Substitutions in a minibinder against a GIY-YIG nuclease family protein

An arginine on a strand of the target, a GIY-YIG nuclease family protein, stands in the middle of this binding site. To one side lie an acidic loop and a greasy patch of helix, and to the other a loop with exposed backbone. The 67-residue binder spans them with two helices and a tail. All structures here are computed, and every change in binding reflects a prediction of how good the variant's interface is, not a measurement.

Target sequence: MGTIVTWPGASGTSYRTELFPIGTQFNAVSGVYILCASTSPDRWTALYVGETQSLYDRLNANPGAHDGIVCASGCGATHIAVMRADGDALRLLVETDLRHSLNPPCNKQSVPAKTIADILG

Starting binder: QNEEEELEELTKKLDELVEKLKKALESGEISPEELRRMIRELKKVFREALEAADRYPRLKEGDVDQQ

Backbone model:
Amino acid sequence: MGTIVTWPGASGTSYRTELFPIGTQFNAVSGVYILCASTSPDRWTALYVGETQSLYDRLNANPGAHDGIVCASGCGATHIAVMRADGDALRLLVETDLRHSLNPPCNKQSVPAKTIADILG
Amino acid sequence: QNEEEELEELTKKLDELVEKLKKALESGEISPEELRRMIRELKKVFREALEAADRYPRLKEGDVDQQ
């Protein structure tokens, strides 16, 4: 239905996300999201990777309270690539794997790279 | 069948495996062989959970299940 963008993780895992314009209203499901901007018609640059127990709460109800979303908007984000990810471990593993691979400018660079990449392998 | 229940079971199992692995690493008493086995199981459950989530994304109102 919607546009699919696939992102590489540091582990070698590929993550399928669905791409939506900023402002899209989401269900209150758990997920990982990537604020991104287009560099060309088929290319997307990740500006911020985040996770949430509720996409609606984070992306619709109170996005302006979140520094990473504010930073990405200031860097020119136009879209959000989203995937469902239930459970704390799943969200942590996916988010970290993507942050290490994509190194988005709006994420702070404090995440240890070695453990997640080695675990997912 | 209830695919939401499948995803819930897989993510709960994944949570348990991560916690078990963390405790084993903190103990310092895990053999390299046992560590490799735990990591193989974690990777298997991780992939299964990703596949289940991808089948039933329900990201916005009106989404239909794929696959």
């Amino acid at each position: 239905m919607g546009t699919i963008v696939t992102w590489p993780g540091a582990s070698g895992t590929s993550y399928r996300t669905e791409l939506f314009p900023i402002g899209t209203q989401f269900n209150a499901v758990s997920g990982v999201y990537i604020l991104c901007a287009s560099t060309s018609p088929d290319r997307w640059t990740a500006l911020y990777v985040g996770e949430t127990q509720s996409l609606y709460d984070r992306l619709n109800a109170n996005p302006g309270a979140h520094d990473g979303i504010v930073c990405a908007s200031g860097c020119g984000a136009t879209h959000i690539a989203v995937m469902r990810a239930d459970g704390d471990a799943l969200r942590l593993l996916v988010e970290t794997d993507l942050r290490h691979s994509l190194n988005p400018p709006c994420n702070k660079q404090s995440v240890p790279a070695k453990t997640i990449a080695d675990i997912l392998g | 069948q209830n695919e939401e229940e499948e995803l819930e079971e897989l993510t709960k199992k994944l949570d348990e495996l991560v916690e078990k692995l963390k405790k084993a690493l903190e103990s310092g008493e895990i053999s390299p062989e046992e560590l490799r086995r735990m990591i193989r199981e974690l990777k298997k459950v991780f992939r299964e959970a990703l596949e289940a989530a991808d089948r039933y994304p329900r990201l916005k109102e009106g989404d239909v299940d794929q696959q």

Each step makes a few substitutions in the template, the best binder so far, and is compared with it. Because substitutions arrive together, their separate effects can only be inferred.

Step 1 is E4→I + L14→K + F46→E. In the binder's first helix, E4 forms a salt bridge with the central arginine, target R84, and L14 lies against target A89, L90 and L93. F46, in the second helix, nestles among target Y15, L90, L93, V94 and L120. The variant ranks far lower, with no reliable binding pose. Burying charges in a greasy patch means stripping away their water, a likely cost on top of the lost salt bridge.

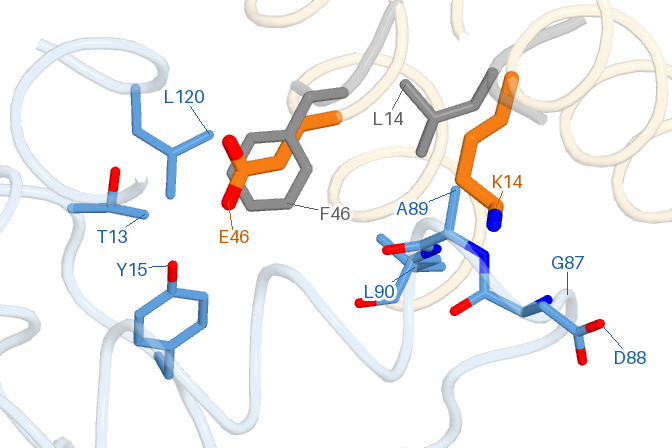
F46→E and L14→K, laid onto the earlier pose near target Y15, L90 and L120, with old side chains gray, new ones orange and target residues blue. The close-ups each come from a single predicted structure, whose polar contacts are dashed; the description keeps to bonds found in a majority of the models.

Step 2, E4→R + D15→A + F46→M, revisits the salt bridge and the phenylalanine, and replaces a first-helix aspartate that hydrogen bonds to the backbone of target A89. It is predicted to be severely damaging, and the binder finds no dependable placement. Arginine would face the like charge of target R84, alanine cannot make the side-chain hydrogen bond, and flexible methionine may fill the patch less well than a flat ring.

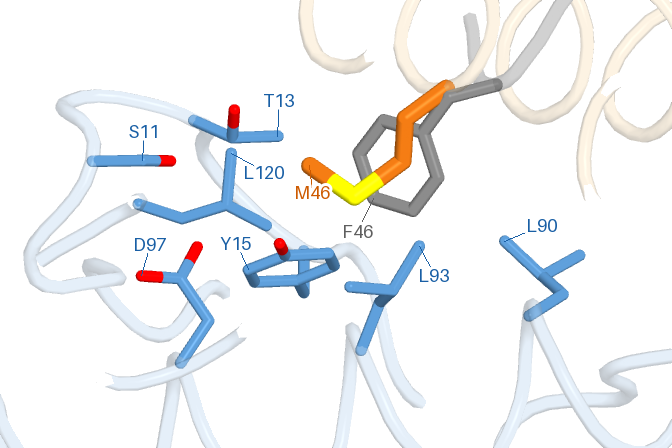
F46→M beside target Y15, L90, L93 and L120.

Step 3 changes the second helix with R47→F + A53→W. R47 only grazes target L120, while A53 rests on target R84. This pair ranks lower. F47 reaches target T13 and W53 spreads over target R84, D86 and L90, but binder E4 loses its salt bridge and binder L7 its contacts with R84 and D86. The tryptophan seems to gain its surface by crowding out the first helix.

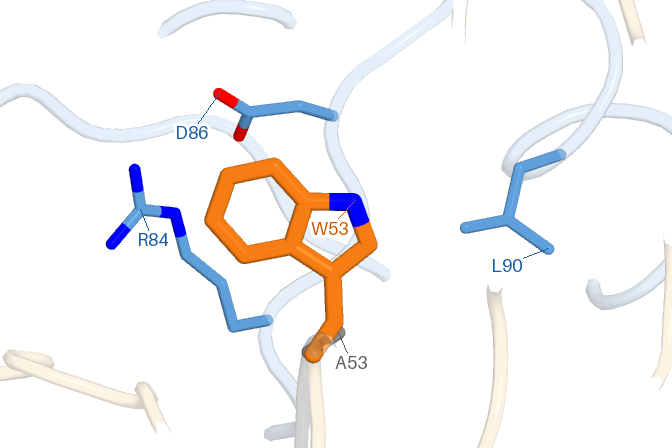
A53→W with target R84, D86 and L90.

In step 4, T11→Y + L14→A + F46→Y, the first-helix threonine sits against target D86, and the other two residues cover the patch around target L90. The result ranks much lower and yields no trustworthy pose. Alanine probably leaves a gap, Y46 brings a hydroxyl into nonpolar surroundings, and Y11 may be too large for the threonine's place.

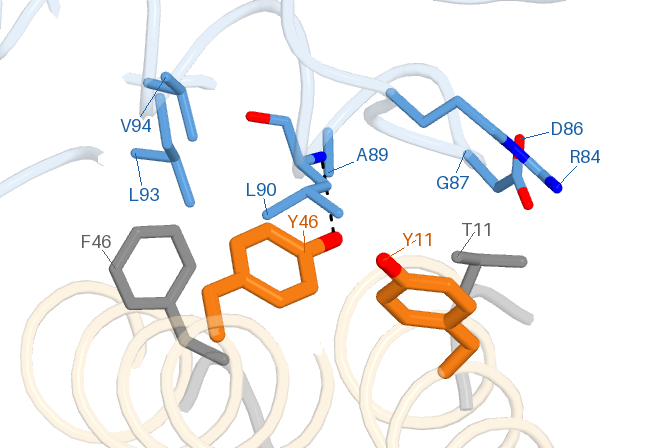
F46→Y and T11→Y near target D86, L90, L93 and V94.

Step 5 moves to the tail with Y56→H + K60→R. The backbone of Y56 hydrogen bonds to target R84. K60 lies along target F20 and T24, and its backbone bonds to target N27. The change is predicted to be advantageous, and H56 and R60 enter the template. Both keep the old contacts, and binder L21 now meets target I119. Arginine's flat end may suit the aromatic F20, though the contacts do not clearly explain the gain.

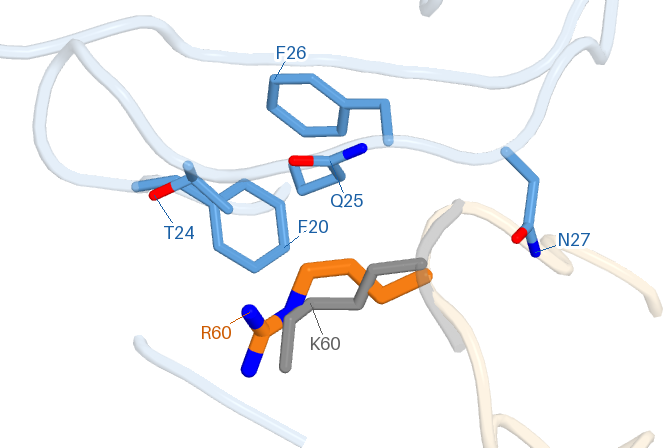
K60→R alongside target F20, T24 and N27.

Step 6 is E4→D + A49→F. E4 pairs with target R84, and A49, in the second helix, touches target L90. The variant falls far lower in the ranking, without a credible pose. Aspartate keeps the charge but may be too short to reach the arginine, and a phenyl ring may not fit where a methyl group already meets the target.

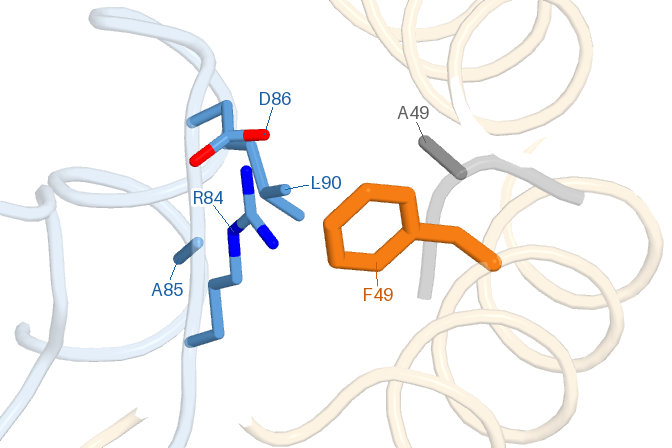
A49→F near target R84, D86 and L90.

Step 7 combines I39→A + A53→L + Q66→F. I39, in the second helix, contacts target I119, A53 contacts target R84, and Q66 in the tail has no steady partner. The prediction is that this is highly damaging. The binder shifts: A39 still reaches I119, but L53 only skims target M83 and R84, and F66 brushes target M1. As with tryptophan at 53, binder E4 and L7 lose their hold around R84, suggesting limited room there.

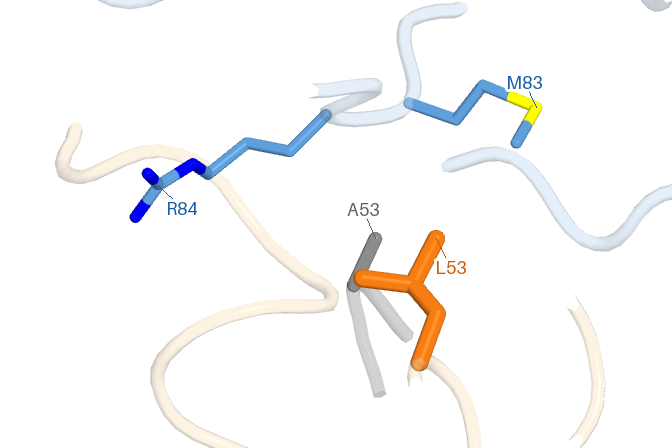
A53→L next to target M83 and R84.

Step 8, L14→Y + L59→G, replaces the leucine on the helical patch and another in the tail. L59 tucks against target F20, V82 and R84 while pairing backbone to backbone with target N27. The variant ranks far lower, and its placement is uncertain. Glycine removes the nonpolar side chain and loosens the backbone, so the tail probably loses its anchor, while tyrosine may fit poorly at 14.

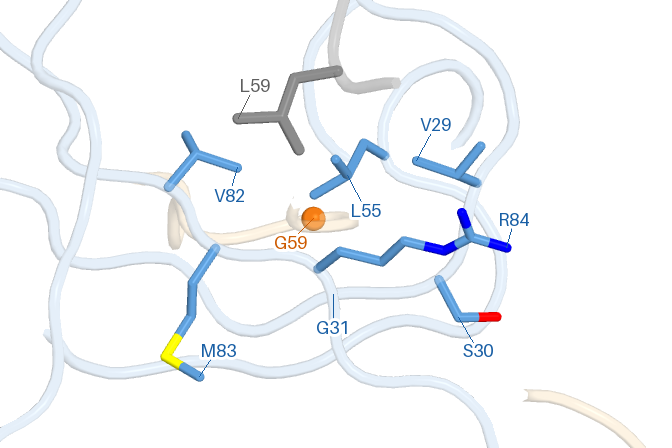
L59→G, laid onto the earlier pose, with target V29, L55, V82 and R84.

Step 9 makes L7→I + I30→V + R58→K. L7, in the first helix, touches target R84 and D86, and I30 lies in a loop away from the target. R58 in the tail bonds through its backbone to target N27, with its charge close to target R84. This set ranks higher, so all three join the template. I7 touches only D86, V30 remains off the interface, and K58 keeps both the bond and the nearby like charge. The contacts offer no clear reason for the improvement.

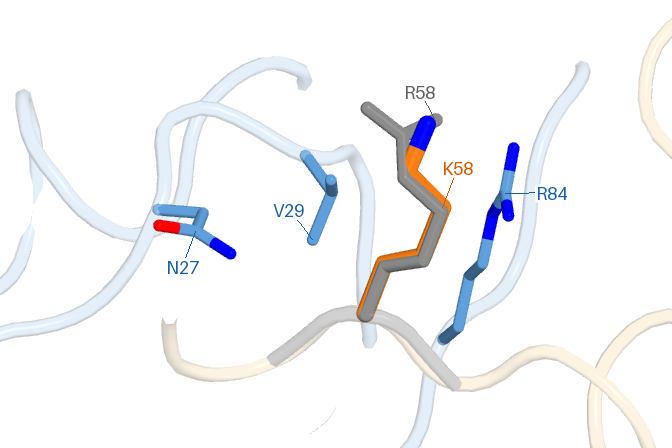
R58→K with target N27, V29 and R84.

Step 10 tries I7→Q + K43→V. I7 rests on target D86, while K43, in the second helix, lies against target L120 and hydrogen bonds to the backbone of target I119. The pair is predicted to be very damaging. Q7 gains a hydrogen bond to D86, but V43 hardly reaches L120, the binder's E4 salt bridge goes, and binder L42 leaves I119. One new polar contact apparently cannot repay losses at both ends of the helices.

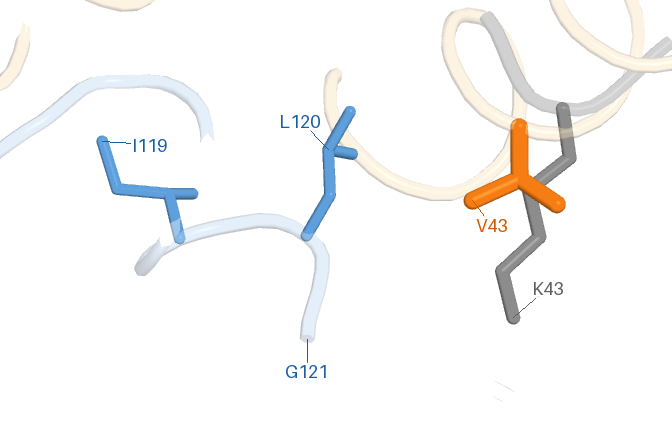
K43→V beside target I119, L120 and G121.

Step 11 is F46→I + R60→V. F46 fills the helical patch, and R60 covers target F20 and T24 and hydrogen bonds to the backbone of target Q25. The ranking drops far lower. I46 makes only glancing contact with target L90, L93 and L120, and binder L14 loses L93. V60 touches target F20 and F26 and keeps its backbone bond to N27, but not the bond to Q25. Being hydrophobic is probably not enough at 46, where the ring's reach also seems to count.

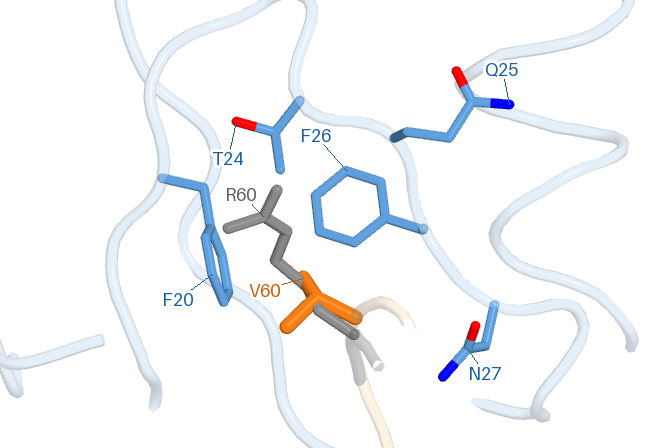
R60→V among target F20, T24, Q25, F26 and N27.

In step 12, N2→P + A53→V, the asparagine at the start of the first helix has no steady target contact, and the alanine sits on target R84. The variant ranks higher and becomes the template. P2 stays clear of the target, V53 rests on R84, and binder D63 is no longer close to the like charge of target E18. Valine plausibly fills the space without displacing the E4 salt bridge, although proline, which suits the start of a helix, may also contribute.

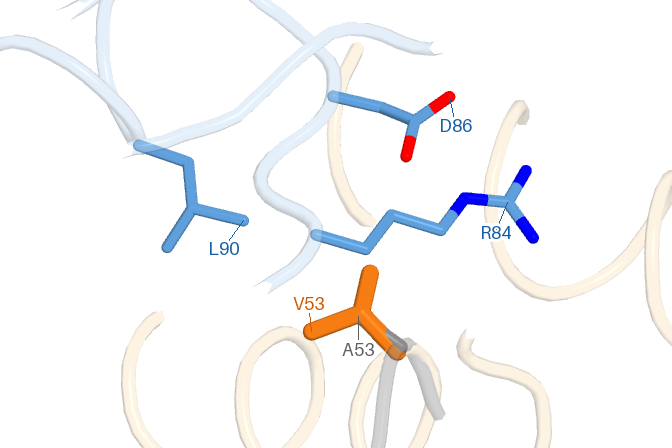
A53→V with target R84, D86 and L90.

Step 13 brings L50→V + L59→Y + E61→N. L50, in the second helix, contacts target Y15 and L90. In the tail, L59 now lies on target V82, M83 and R84, and both it and E61 make backbone bonds to target N27. These substitutions are predicted to be severely damaging. The binder moves, V50 trades L90 for target T13, and Y59 and N61 lose their bonds to N27 and barely meet the target. The E4 salt bridge also breaks. Tyrosine may be too large for the leucine's niche, dislodging the tail.

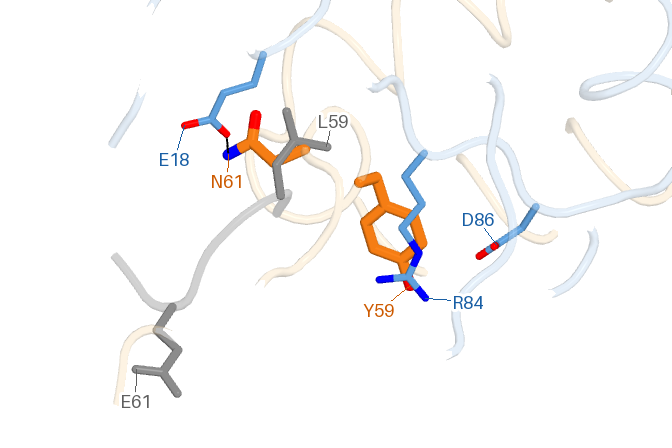
L59→Y and E61→N, with the old binder laid onto the new pose, near target E18, R84 and D86.

Step 14, L14→Y + L50→F, puts rings in place of two leucines that share target L90, with L14 also touching target A89 and L93, and L50 target Y15. It ranks much lower. Y14 keeps A89 and L90 but loses L93, and F50 swaps L90 for target M83. Binder D15 loses its hydrogen bond, and binder L21 and L42 leave target I119. The added bulk probably lifts the helices off the patch.

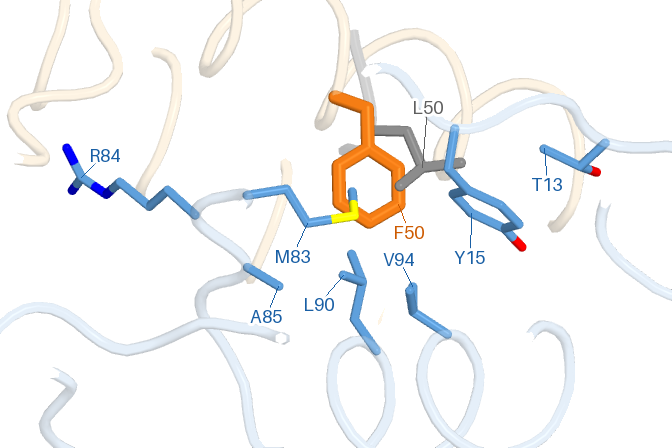
L50→F with target Y15, M83 and L90.

Step 15 is T11→R + L59→E. T11 touches target D86, and L59 sits against target V82, M83 and R84. The variant is predicted to be highly damaging, and no convincing pose emerges. Each new charge could in principle pair with an opposite one on the target, but glutamate would enter a largely nonpolar niche, and arginine may be too long for the space at 11.

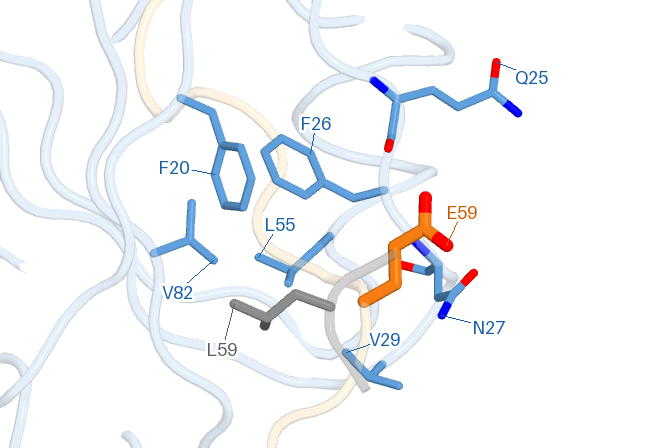
L59→E, laid onto the earlier pose, near target F20, V29, L55 and V82.

Step 16, T11→H + K58→H + L59→V, alters the same two positions along with K58, which lies on target V29, near target R84, and bonds through its backbone to target N27. This too ranks far lower. H11 touches target D86 and G87, H58 loses V29, and V59 contacts target L55, V82 and R84, with both tail residues still bonded to N27. So much survives that the size of the drop is hard to explain from contacts.

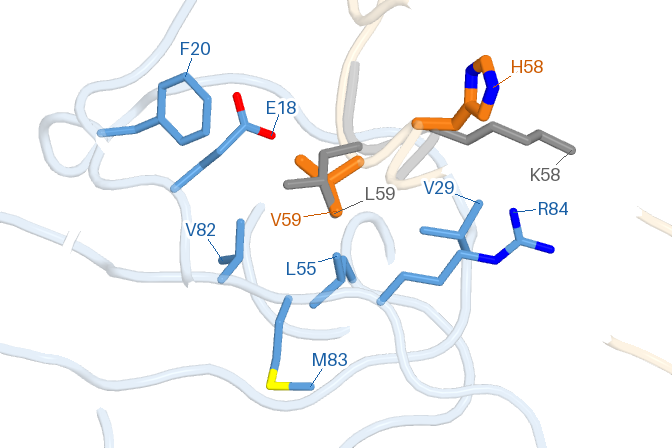
L59→V and K58→H with target V29, L55, V82 and R84.

Step 17 makes Q1→S + L14→H + D54→N. Q1 has no steady partner, L14 covers target A89, L90 and L93, and D54, at the end of the second helix, forms a salt bridge with target R16. A strongly damaging effect is predicted. S1 and H14 make no lasting target contact, N54 hydrogen bonds to target T13 instead, and binder L50 loses L90. Weaker nonpolar packing and the missing charge pair could both be responsible.

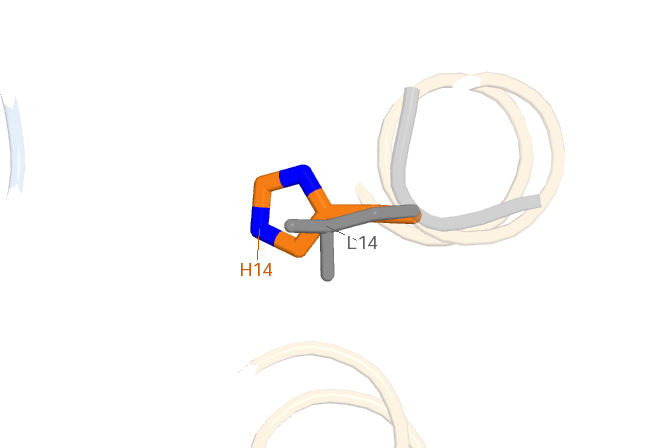
L14→H, with the old binder laid onto the new pose and no target residue close enough to be drawn.

Step 18 is I7→L + K58→H, where I7 touches target D86 and K58 lies on target V29. The variant ranks lower. L7 regains contact with target R84, while H58 keeps its backbone bond to target N27 but again loses V29, and binder D63 comes close to target E18 once more. Removing a positive charge near R84 is not enough to help here, perhaps because lysine's long carbon chain is useful against V29.

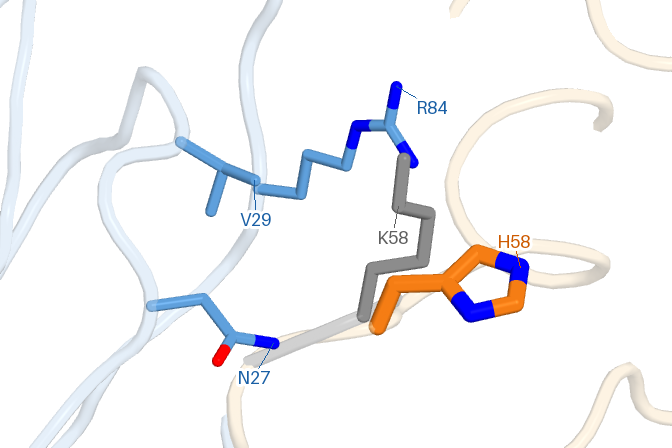
K58→H beside target N27, V29 and R84.

Step 19 shortens three side chains with L14→A + L42→V + K43→V. L14 sits on the patch around target L90, and in the second helix L42 touches target I119 and K43 target L120. The result ranks far lower. A14 just grazes target A89, neither valine holds a target contact, and binder V18 and L21 come away from target I116, L21 from I119 as well. The shorter residues apparently cannot span the gap.

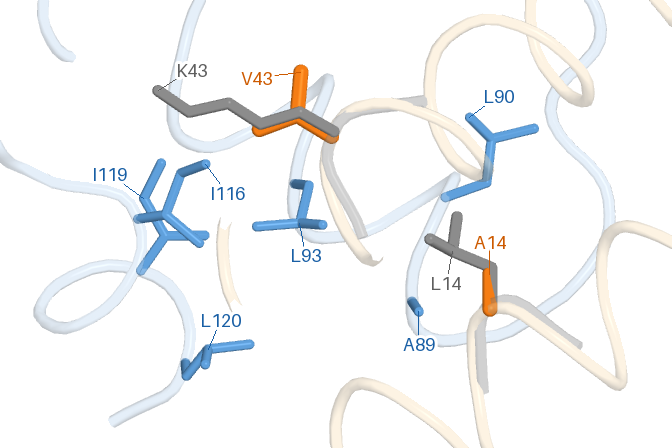
L14→A and K43→V with target A89, L90, L93, I116, I119 and L120.

The best design is the template from step 12, carrying N2→P + L7→I + I30→V + A53→V + Y56→H + R58→K + K60→R. It ranks far higher than the starting binder, and its interface is predicted with confidence.

Final binder: QPEEEEIEELTKKLDELVEKLKKALESGEVSPEELRRMIRELKKVFREALEAVDRHPKLREGDVDQQ

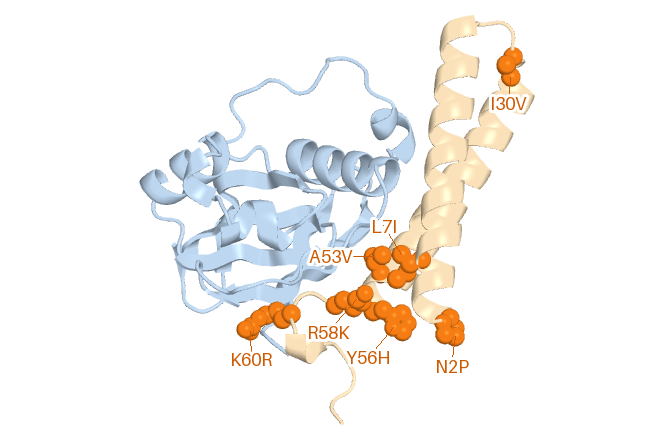
The final complex, with the target pale blue, the binder pale orange and the side chains that differ from the start as orange spheres.

For this target, the predictions favor close-fitting nonpolar residues over the helical patch: phenylalanine at binder position 46, leucines at 14 and 50, and a small residue at 49. Binder L21, I39, L42 and the long chain of K43 extend that cover to target I116, I119 and L120. Around target R84 and D86, the favored arrangement is glutamate at binder position 4 for the salt bridge, with compact isoleucine, threonine and valine at 7, 11 and 53. Binder D54 adds a salt bridge to target R16, and D15 a hydrogen bond to the backbone of target A89. The tail does best with its backbone bonded to target N27, leucine at 59, and lysine and arginine on either side.

The changes to avoid, as far as grouped substitutions can show, are charged, polar, shorter or bulkier replacements for binder L14, F46 and L59, large side chains at 11, 49 or 53, and anything that breaks the salt bridge to target R84. The predicted gains come from modest substitutions that leave these anchors in place.